# Mutating an antibody Fv against an Acari adipose-secreted signaling protein

An antibody binding to strands and loops must cover exposed hydrophobic side chains while accommodating the charged groups and backbone amides among them. The site considered here, on adipose-secreted signaling protein from Acari, poses this problem with its mix of leucines, prolines, asparagines and arginines. All structures and binding outcomes below are computed, not measured.

Target: MEIDSSTSASHKVHFPESLDTFGHDSSILVQPLNDVLINVHLGFVQVNHRYEVRFQFATPPHLGSLSVRTQDPPNLNVRVLTLRPVDSTDFKYEVVLEMLAYKEKLLREQLVLQSSNNPMLTLTLVLNARVLGKGKGTPFLKTGIHCIGVEMEEESDLSDWQGFD

Starting Fv: VH: EVQLVESGGGLVQPGGSLRLSCAASGFTISSHPMHWVRQAPGKGLEWVASISALLSWTSYADSVKGRFTISADTSKNTAYLQMNSLRAEDTAVYYCARQTVYEDPDDVLFVYLDYWGQGTLVTVSS VL: DIQMTQSPSSLSASVGDRVTITCRASQSIDDDVAWYQQKPGKAPKLLIYSDDTLQSGVPSRFSGSRSGTDFTLTISSLQPEDFATYYCQQHDFFSPLWTFGQGTKVEIK

In silico complex, binder last:
Amino acid sequence: MEIDSSTSASHKVHFPESLDTFGHDSSILVQPLNDVLINVHLGFVQVNHRYEVRFQFATPPHLGSLSVRTQDPPNLNVRVLTLRPVDSTDFKYEVVLEMLAYKEKLLREQLVLQSSNNPMLTLTLVLNARVLGKGKGTPFLKTGIHCIGVEMEEESDLSDWQGFD
Amino acid sequence: EVQLVESGGGLVQPGGSLRLSCAASGFTISSHPMHWVRQAPGKGLEWVASISALLSWTSYADSVKGRFTISADTSKNTAYLQMNSLRAEDTAVYYCARQTVYEDPDDVLFVYLDYWGQGTLVTVSS
Amino acid sequence: DIQMTQSPSSLSASVGDRVTITCRASQSIDDDVAWYQQKPGKAPKLLIYSDDTLQSGVPSRFSGSRSGTDFTLTISSLQPEDFATYYCQQHDFFSPLWTFGQGTKVEIK
Repeated sequence: MEIDSSTSASHKVHFPESLDTFGHDSSILVQPLNDVLINVHLGFVQVNHRYEVRFQFATPPHLGSLSVRTQDPPNLNVRVLTLRPVDSTDFKYEVVLEMLAYKEKLLREQLVLQSSNNPMLTLTLVLNARVLGKGKGTPFLKTGIHCIGVEMEEESDLSDWQGFD
Repeated sequence: EVQLVESGGGLVQPGGSLRLSCAASGFTISSHPMHWVRQAPGKGLEWVASISALLSWTSYADSVKGRFTISADTSKNTAYLQMNSLRAEDTAVYYCARQTVYEDPDDVLFVYLDYWGQGTLVTVSS
Repeated sequence: DIQMTQSPSSLSASVGDRVTITCRASQSIDDDVAWYQQKPGKAPKLLIYSDDTLQSGVPSRFSGSRSGTDFTLTISSLQPEDFATYYCQQHDFFSPLWTFGQGTKVEIK
């Protein structure tokens, strides 16, 4: 059965213990995996919702200025709006991006940044989110994340057929 | 050849302090997050702390937060664990270990500890 | 906190026996596990990562598998050098926490 989210929102799931609320920072978690990969924990989001995501992350000094590497084909689920240094002496960047939570359970998207000094040198942000399905409640978003819209599913075949389900 | 050599363990009184060192060779510690994992006598493994030297990022187990500080000196290729306000339950062999990442062809990332040092014993006793 | 519970805590087996060690997460986790072998007086050594991938140099009698929240290490034909304690380890990509199982001691008769 496919239950629209507005009906489930009225029966809001008691969110038992947000990791953001019990002993964890409500900020987006930024965790280095090695010298070229940074894991970014976005927490819980809702399927088919579009979000604006803002966070800061440290960068290796030897990379200098960073830019978003062009993808071919483009990633339609993640679009960088801005990428800017916060303070040149601290080697830190702020990114603002749009993200579509297009599937349930686990969303994992890569954002590749490249060094202006040497485009062969990269820093990859691995964006992770746990995606709640329709009717599973409304998550508490981490600081820096807010919903900017709800995407209609690619279901022109999502008629109001309710004969079963 | 990758090697990790811990040092600095010893006998210390409760409330005391001790600094452990982990000298790395065969790789640069700026390329891999480093970890301290401890093992109390007759007990299992307990993660203590992690550091990315390159990005000055640290993480701690709740049991040591506020008392222990992990750090690194990339010029000496060495990680450190400063242990303050030591307690009897901190008695353990302290291992340092290197993190690595495996990327599955299906884009799944896994982190694990591929090299470990021999350990250094810390005894906290009156 | 996430805990990894291993069973059994210890076992005795004969050379040639099939040995199975299970690690169960106390909470649902989305990430894989690694397995370590520790011989008495030695540091742990990586055996298996990503649930079922053998580290280089590890004999093929070792294997790993997963079913739901249960992670399994199997030794298909136990050898005398397999006398050790085995630990599972999990790292949750949604938190900076690392968790080890309490260990399973394997004794050779």

Numbering is sequential along each chain, rather than by an antibody scheme. Antibody residues are labeled heavy-chain or light-chain, and their contact partners are always target residues. Each mutant is made from and compared with the incumbent, the best design so far.

## Mutant 1

The mutations are heavy-chain V to E at position 108 and light-chain D to Q at positions 31 and 92. The first two original residues graze R108, and the third grazes R130.

Computed binding is essentially unchanged, and the incumbent stays. The pose shifts, but the replacements make marginal contacts at most, suggesting that these positions contribute little here.

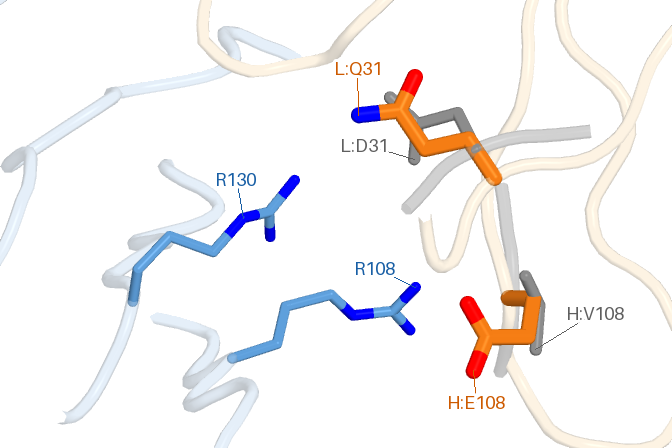
Heavy-chain V108E and light-chain D31Q near target R108 and R130, with old side chains gray, new ones orange and target residues blue. Each close-up shows one of several predicted models, with close polar atoms joined by dashes; the description keeps to bonds found in a majority of the models.

## Mutant 2

The heavy chain takes S to N at position 30 and S to E at 52, and the light chain D to G at 92. Heavy-chain S52 rests against P32, while the other two only brush D35 and R130, respectively.

The predicted effect is strongly negative, with no reliable pose. A charged glutamate may fit poorly against the proline ring, although that mutation is not isolated.

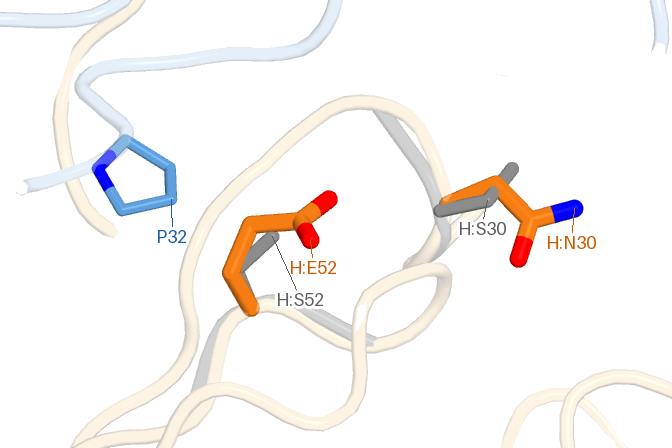
Heavy-chain S52E and S30N with target P32, overlaid on the incumbent's pose.

## Mutant 3

Heavy-chain S to G at position 52, beside P32, accompanies light-chain F to V at 93 and F to Y at 94. Light-chain F93 lies against N39, H41 and R108, with its backbone hydrogen-bonded to the first two. Light-chain F94 covers L106 and N128 to R130.

Computed binding falls sharply, and the complex cannot be placed with confidence. Three packing residues change together, so their effects cannot be separated.

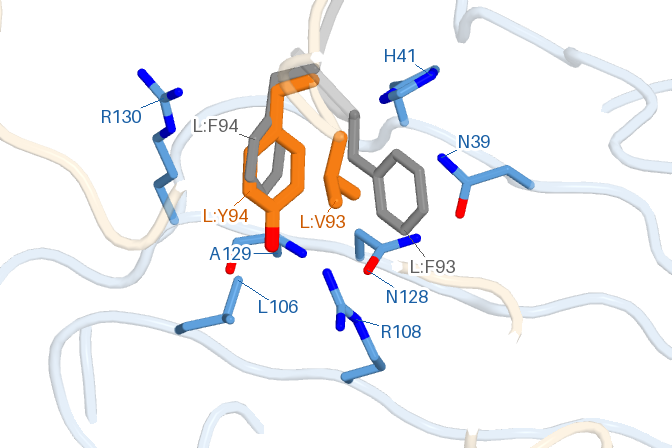
Light-chain F94Y and F93V on the incumbent's pose, with target N39, H41, L106, R108 and R130.

## Mutant 4

Light-chain F to Y at position 93 adds a hydroxyl to the ring that meets N39, H41 and R108.

This is computed to be unfavorable. The backbone hydrogen bonds survive, but the pose shifts, the ring trades H41 for N128, and light-chain P96 settles against Q31. The hydroxyl may be hard to accommodate in the original orientation.

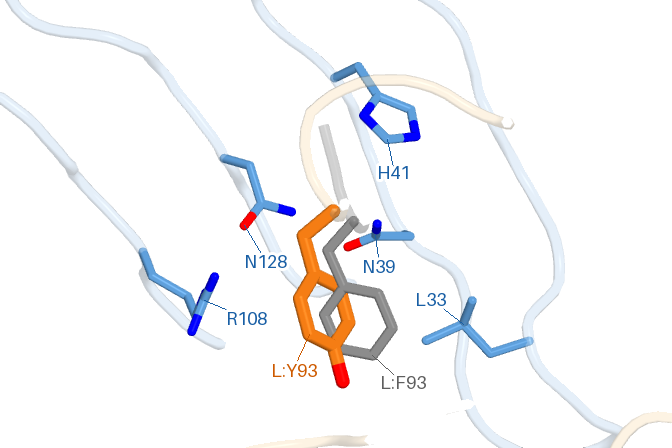
Light-chain F93Y with target N39, H41, R108 and N128.

## Mutant 5

Heavy-chain L to Y at position 109 joins light-chain F to E at 93 and S to T at 95. The leucine touches V126, the phenylalanine meets N39, H41 and R108, and the serine skims H24, L29, Q31 and H41.

The mutant is computed to be highly unfavorable and has no dependable pose. Replacing a well-packed ring with a carboxylate is a plausible cause.

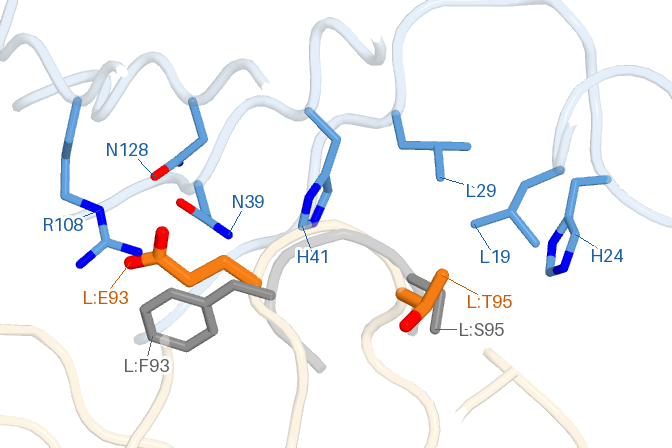
Light-chain F93E and S95T on the incumbent's pose, with target H24, L29, N39, H41 and R108.

## Mutant 6

Light-chain F to R at position 94 replaces the ring covering L106, N128, A129 and R130.

Computed binding drops steeply, and no convincing pose emerges. Arginine probably sacrifices hydrophobic packing while bringing a positive charge close to target R130.

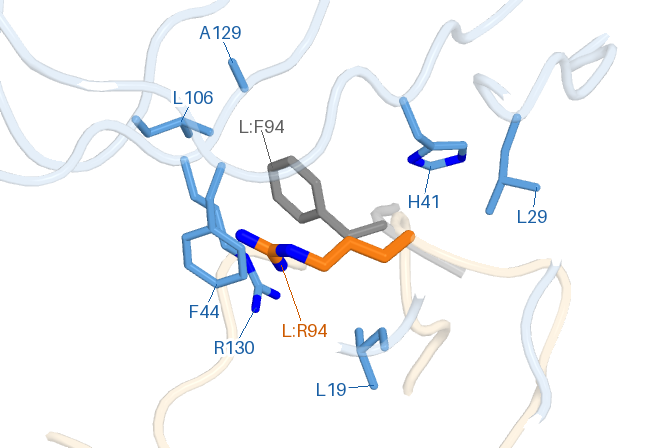
Light-chain F94R on the incumbent's pose, with target L106, A129 and R130.

## Mutant 7

Heavy-chain P to V at position 33 alters a CDR-H1 residue that sits against L33 and N34.

The predicted effect is positive, and this mutant becomes the incumbent. Valine packs against L33 alone, so additional contacts do not explain the gain. Its branched side chain may fit the leucine better, or losing proline may relax the loop.

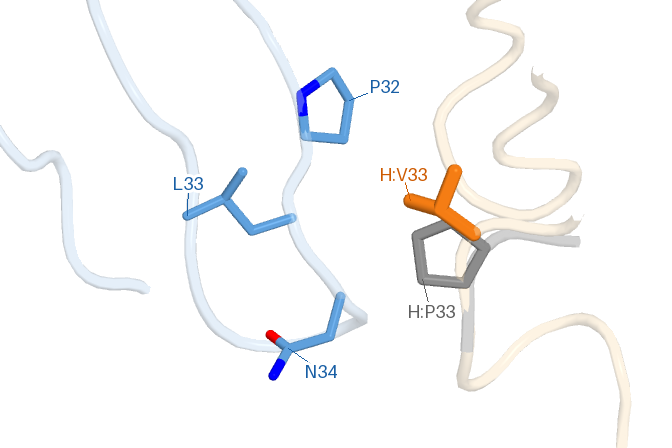
Heavy-chain P33V with target P32, L33 and N34.

## Mutant 8

Heavy-chain L to S at position 55 is combined with light-chain F to V at 93 and F to Y at 94. The leucine fills a patch formed by P32, I38 and A58 to P60. The first phenylalanine meets N39, H41 and R108, and the second L106 and N128 to R130.

Computed binding goes down substantially. Serine scarcely reaches the patch, valine keeps only a backbone hydrogen bond to H41, and tyrosine packs only against R130. The shifted pose adds contacts with P61 and L33 but breaks the hydrogen bond from heavy-chain W57 to V30. Lost packing across both chains is the likely cost.

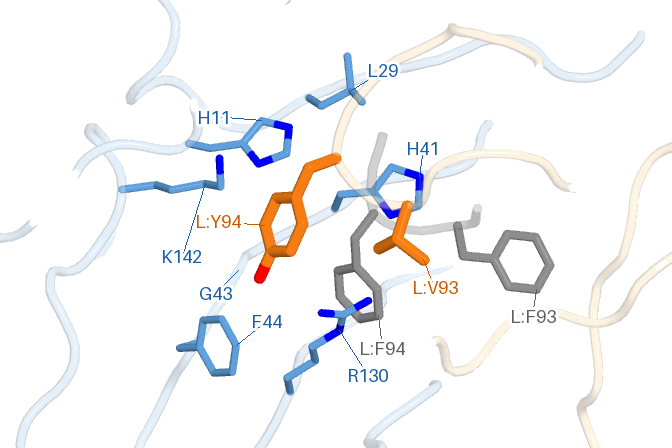
Light-chain F94Y and F93V with target H41, G43, F44 and R130.

## Mutant 9

Heavy-chain L to Y at position 109 comes with light-chain S to T at 95 and P to A at 96. The leucine touches V126, while the serine and proline graze H41 and Q31, respectively.

The combination is computed to be favorable, and all three mutations enter the incumbent. Tyrosine spans L37, Q110 and V126 and hydrogen-bonds to Q110, apparently suiting a partly polar surface. Alanine packs against L29 and Q31, and threonine brushes L29. As the pose shifts, light-chain D30, F93 and F94 gain packing with L106, L33 and H41, respectively.

No single mutation can be credited. Two also appear in mutant 5, which casts suspicion on the glutamate there, although the backgrounds differ.

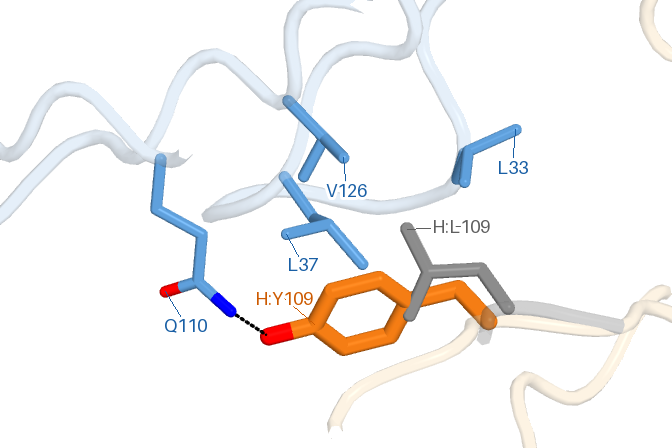
Heavy-chain L109Y with target L33, L37, Q110 and V126.

## Mutant 10

Heavy-chain Q to Y at position 99 replaces a CDR-H3 residue hydrogen-bonded to the backbone of L33.

The predicted effect is severely negative, and the pose becomes uncertain. A bulky ring probably cannot reproduce the glutamine's hydrogen bond and may crowd the strand.

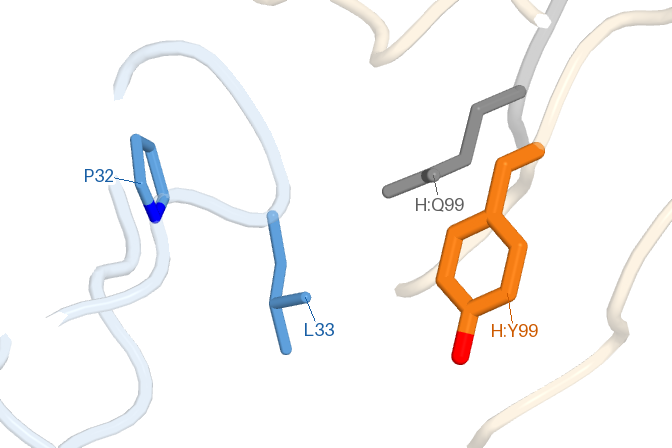
Heavy-chain Q99Y with target P32 and L33.

## Mutant 11

The mutations are heavy-chain L to F at position 55 and S to W at 56, with light-chain D to E at 30. The leucine occupies the P32/I38 patch, and the serine has no stable partner. The aspartate touches L106 and forms a salt bridge with R130.

The predicted effect is neutral, so the incumbent remains. In a shifted pose, phenylalanine covers most of the patch plus D35 and L123, and tryptophan reaches P61. Glutamate keeps the salt bridge and hydrogen-bonds to H41. The extra bulk seems tolerated but unrewarded.

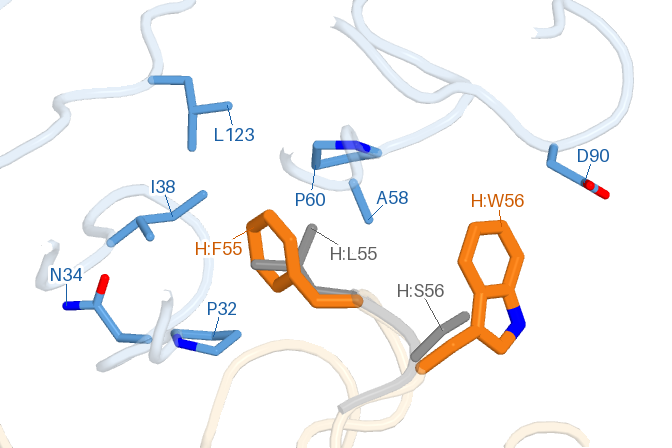
Heavy-chain L55F and S56W with target P32, I38, A58, P60 and L123.

## Mutant 12

The heavy chain takes V to I at position 33, W to I at 57 and D to Y at 107. The valine touches L33, and the aspartate skims R108 and Q110. The tryptophan lies over Q31 and P32 and hydrogen-bonds to the V30 backbone.

Computed binding goes down. Heavy-chain I33 spreads across P32 to N34 and tyrosine meets Q110, but heavy-chain I57 retains only P32. The pose shifts, separating heavy-chain S31 from its backbone bond with D35 and light-chain F94 from H41. The lost hydrogen bonds may outweigh the added packing.

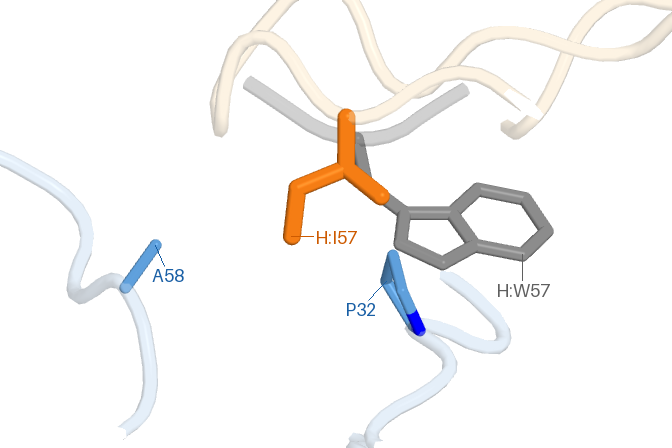
Heavy-chain W57I with target P32 and A58.

## Mutant 13

Three heavy-chain mutations are combined: S to N at position 31, L to R at 55 and V to A at 108. The original residues respectively bond backbone-to-backbone with D35, fill the P32/I38 patch and rest against R108.

The predicted effect is negative. Asparagine and alanine preserve their contacts, and arginine hydrogen-bonds to the backbones of N34, D35 and A58. The pose shifts, however, and light-chain A96 leaves Q31. Burying a charge in a largely nonpolar patch may cost more than those bonds return.

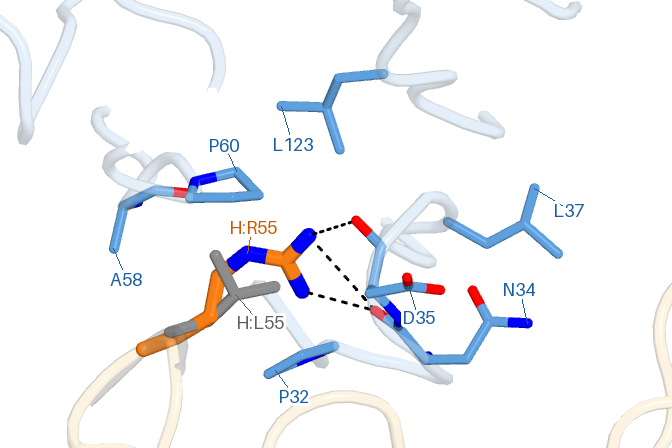
Heavy-chain L55R with target P32, N34, D35, A58 and P60.

## Mutant 14

Here the heavy chain carries L to V at position 55, Q to M at 99 and V to D at 108. These replace the residues contacting the P32/I38 patch, the L33 backbone and R108, respectively.

The set is computed to be strongly unfavorable. Valine misses I38 and P60, methionine touches L33 without the hydrogen bond, and aspartate hardly engages R108. The shifted pose also loses the D35 backbone bond and light-chain F94's contact with H41. Several losses probably add up.

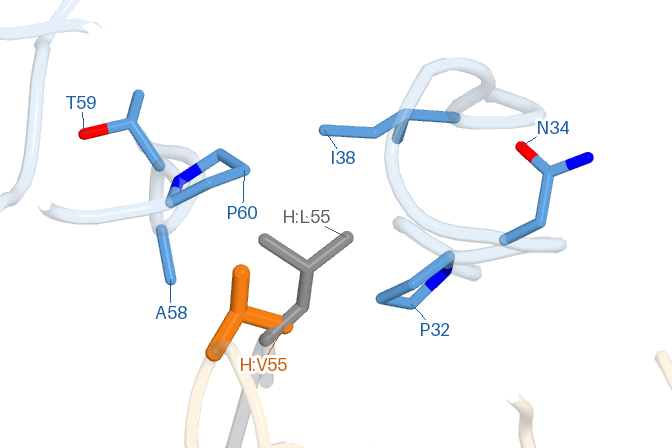
Heavy-chain L55V with target P32, I38, A58, T59 and P60.

## Mutant 15

Heavy-chain L to T at position 55, V to I at 108 and Y to R at 109 are introduced together. The leucine fills the P32/I38 patch, the valine meets R108, and the tyrosine spans L37, Q110 and V126.

Computed binding declines. Threonine reaches only P32 and A58, isoleucine grazes R108, and arginine keeps L37 and the Q110 hydrogen bond but loses V126. Light-chain F94 leaves G43 as the pose moves. Thinner hydrophobic coverage is a likely explanation.

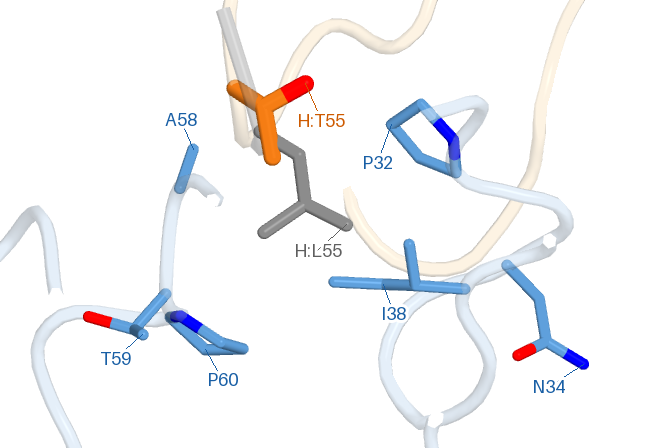
Heavy-chain L55T with target P32, I38, A58, T59 and P60.

## Mutant 16

Heavy-chain S to Y at position 31 and V to P at 108 accompany light-chain D to L at 30. The serine bonds through its backbone to D35, the valine meets R108, and the aspartate touches L106 and pairs with R130.

The result is computed to be unfavorable. Tyrosine and proline maintain their contacts, and light-chain F94 shifts from G43 toward L106 and N128. Leucine still touches L106 but cannot form the salt bridge, which may account for the decline.

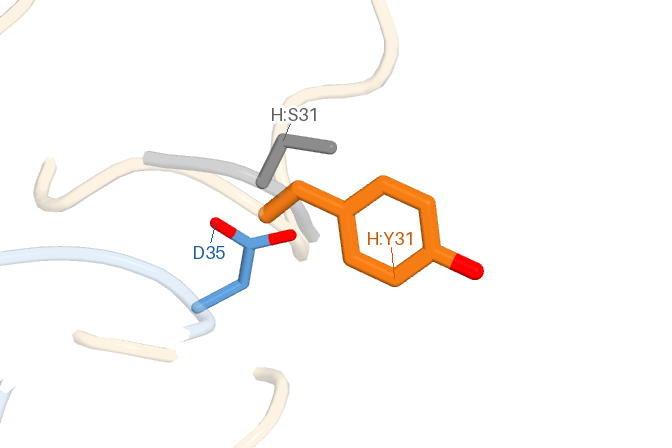
Heavy-chain S31Y with target D35.

## What the predictions favor

The best design is mutant 9, carrying heavy-chain P33V and L109Y with light-chain S95T and P96A. Its computed binding is far better than that of the starting Fv, and its interface is confidently modeled.

Final Fv: VH: EVQLVESGGGLVQPGGSLRLSCAASGFTISSHVMHWVRQAPGKGLEWVASISALLSWTSYADSVKGRFTISADTSKNTAYLQMNSLRAEDTAVYYCARQTVYEDPDDVYFVYLDYWGQGTLVTVSS VL: DIQMTQSPSSLSASVGDRVTITCRASQSIDDDVAWYQQKPGKAPKLLIYSDDTLQSGVPSRFSGSRSGTDFTLTISSLQPEDFATYYCQQHDFFTALWTFGQGTKVEIK

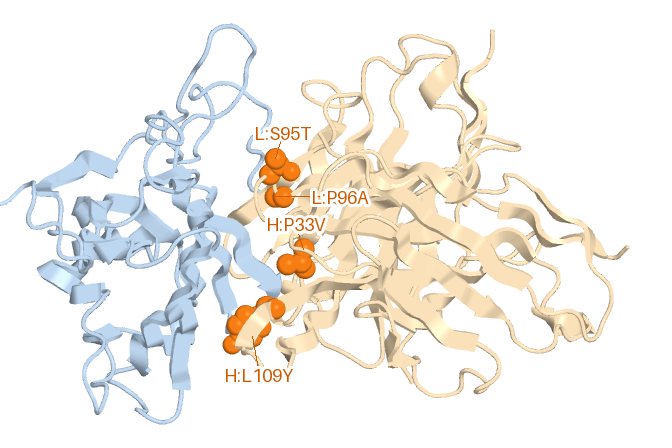
The final complex, with the target pale blue, the Fv pale orange and side chains that differ from the start as orange spheres.

The predictions favor hydrophobic packing around the target's L29 to H41 segment, secured by hydrogen bonds to its backbone. Single mutations give the clearest evidence. They support valine over proline at heavy-chain 33, against L33, and glutamine at heavy-chain 99, bonded to that residue's backbone. They also support phenylalanine at light-chain 93, finally against L33 and N39, and at light-chain 94, against H41, G43, F44 and R130.

Combined mutations suggest, less firmly, leucine or phenylalanine at heavy-chain 55 for the P32/I38 patch, tryptophan at 57 for V30 to P32, and tyrosine at 109 for L37, Q110 and V126. In the light chain, they suggest alanine at 96 beside L29 and Q31, and an acidic residue at 30 facing R130.

The models disfavor short or charged side chains at heavy-chain 55, loss of the hydrogen bond at heavy-chain 99, and even an added hydroxyl at light-chain 93. Charges at light-chain 93 and 94, and probably heavy-chain 52, are also best avoided. Extra contacts alone do not reliably raise predicted binding.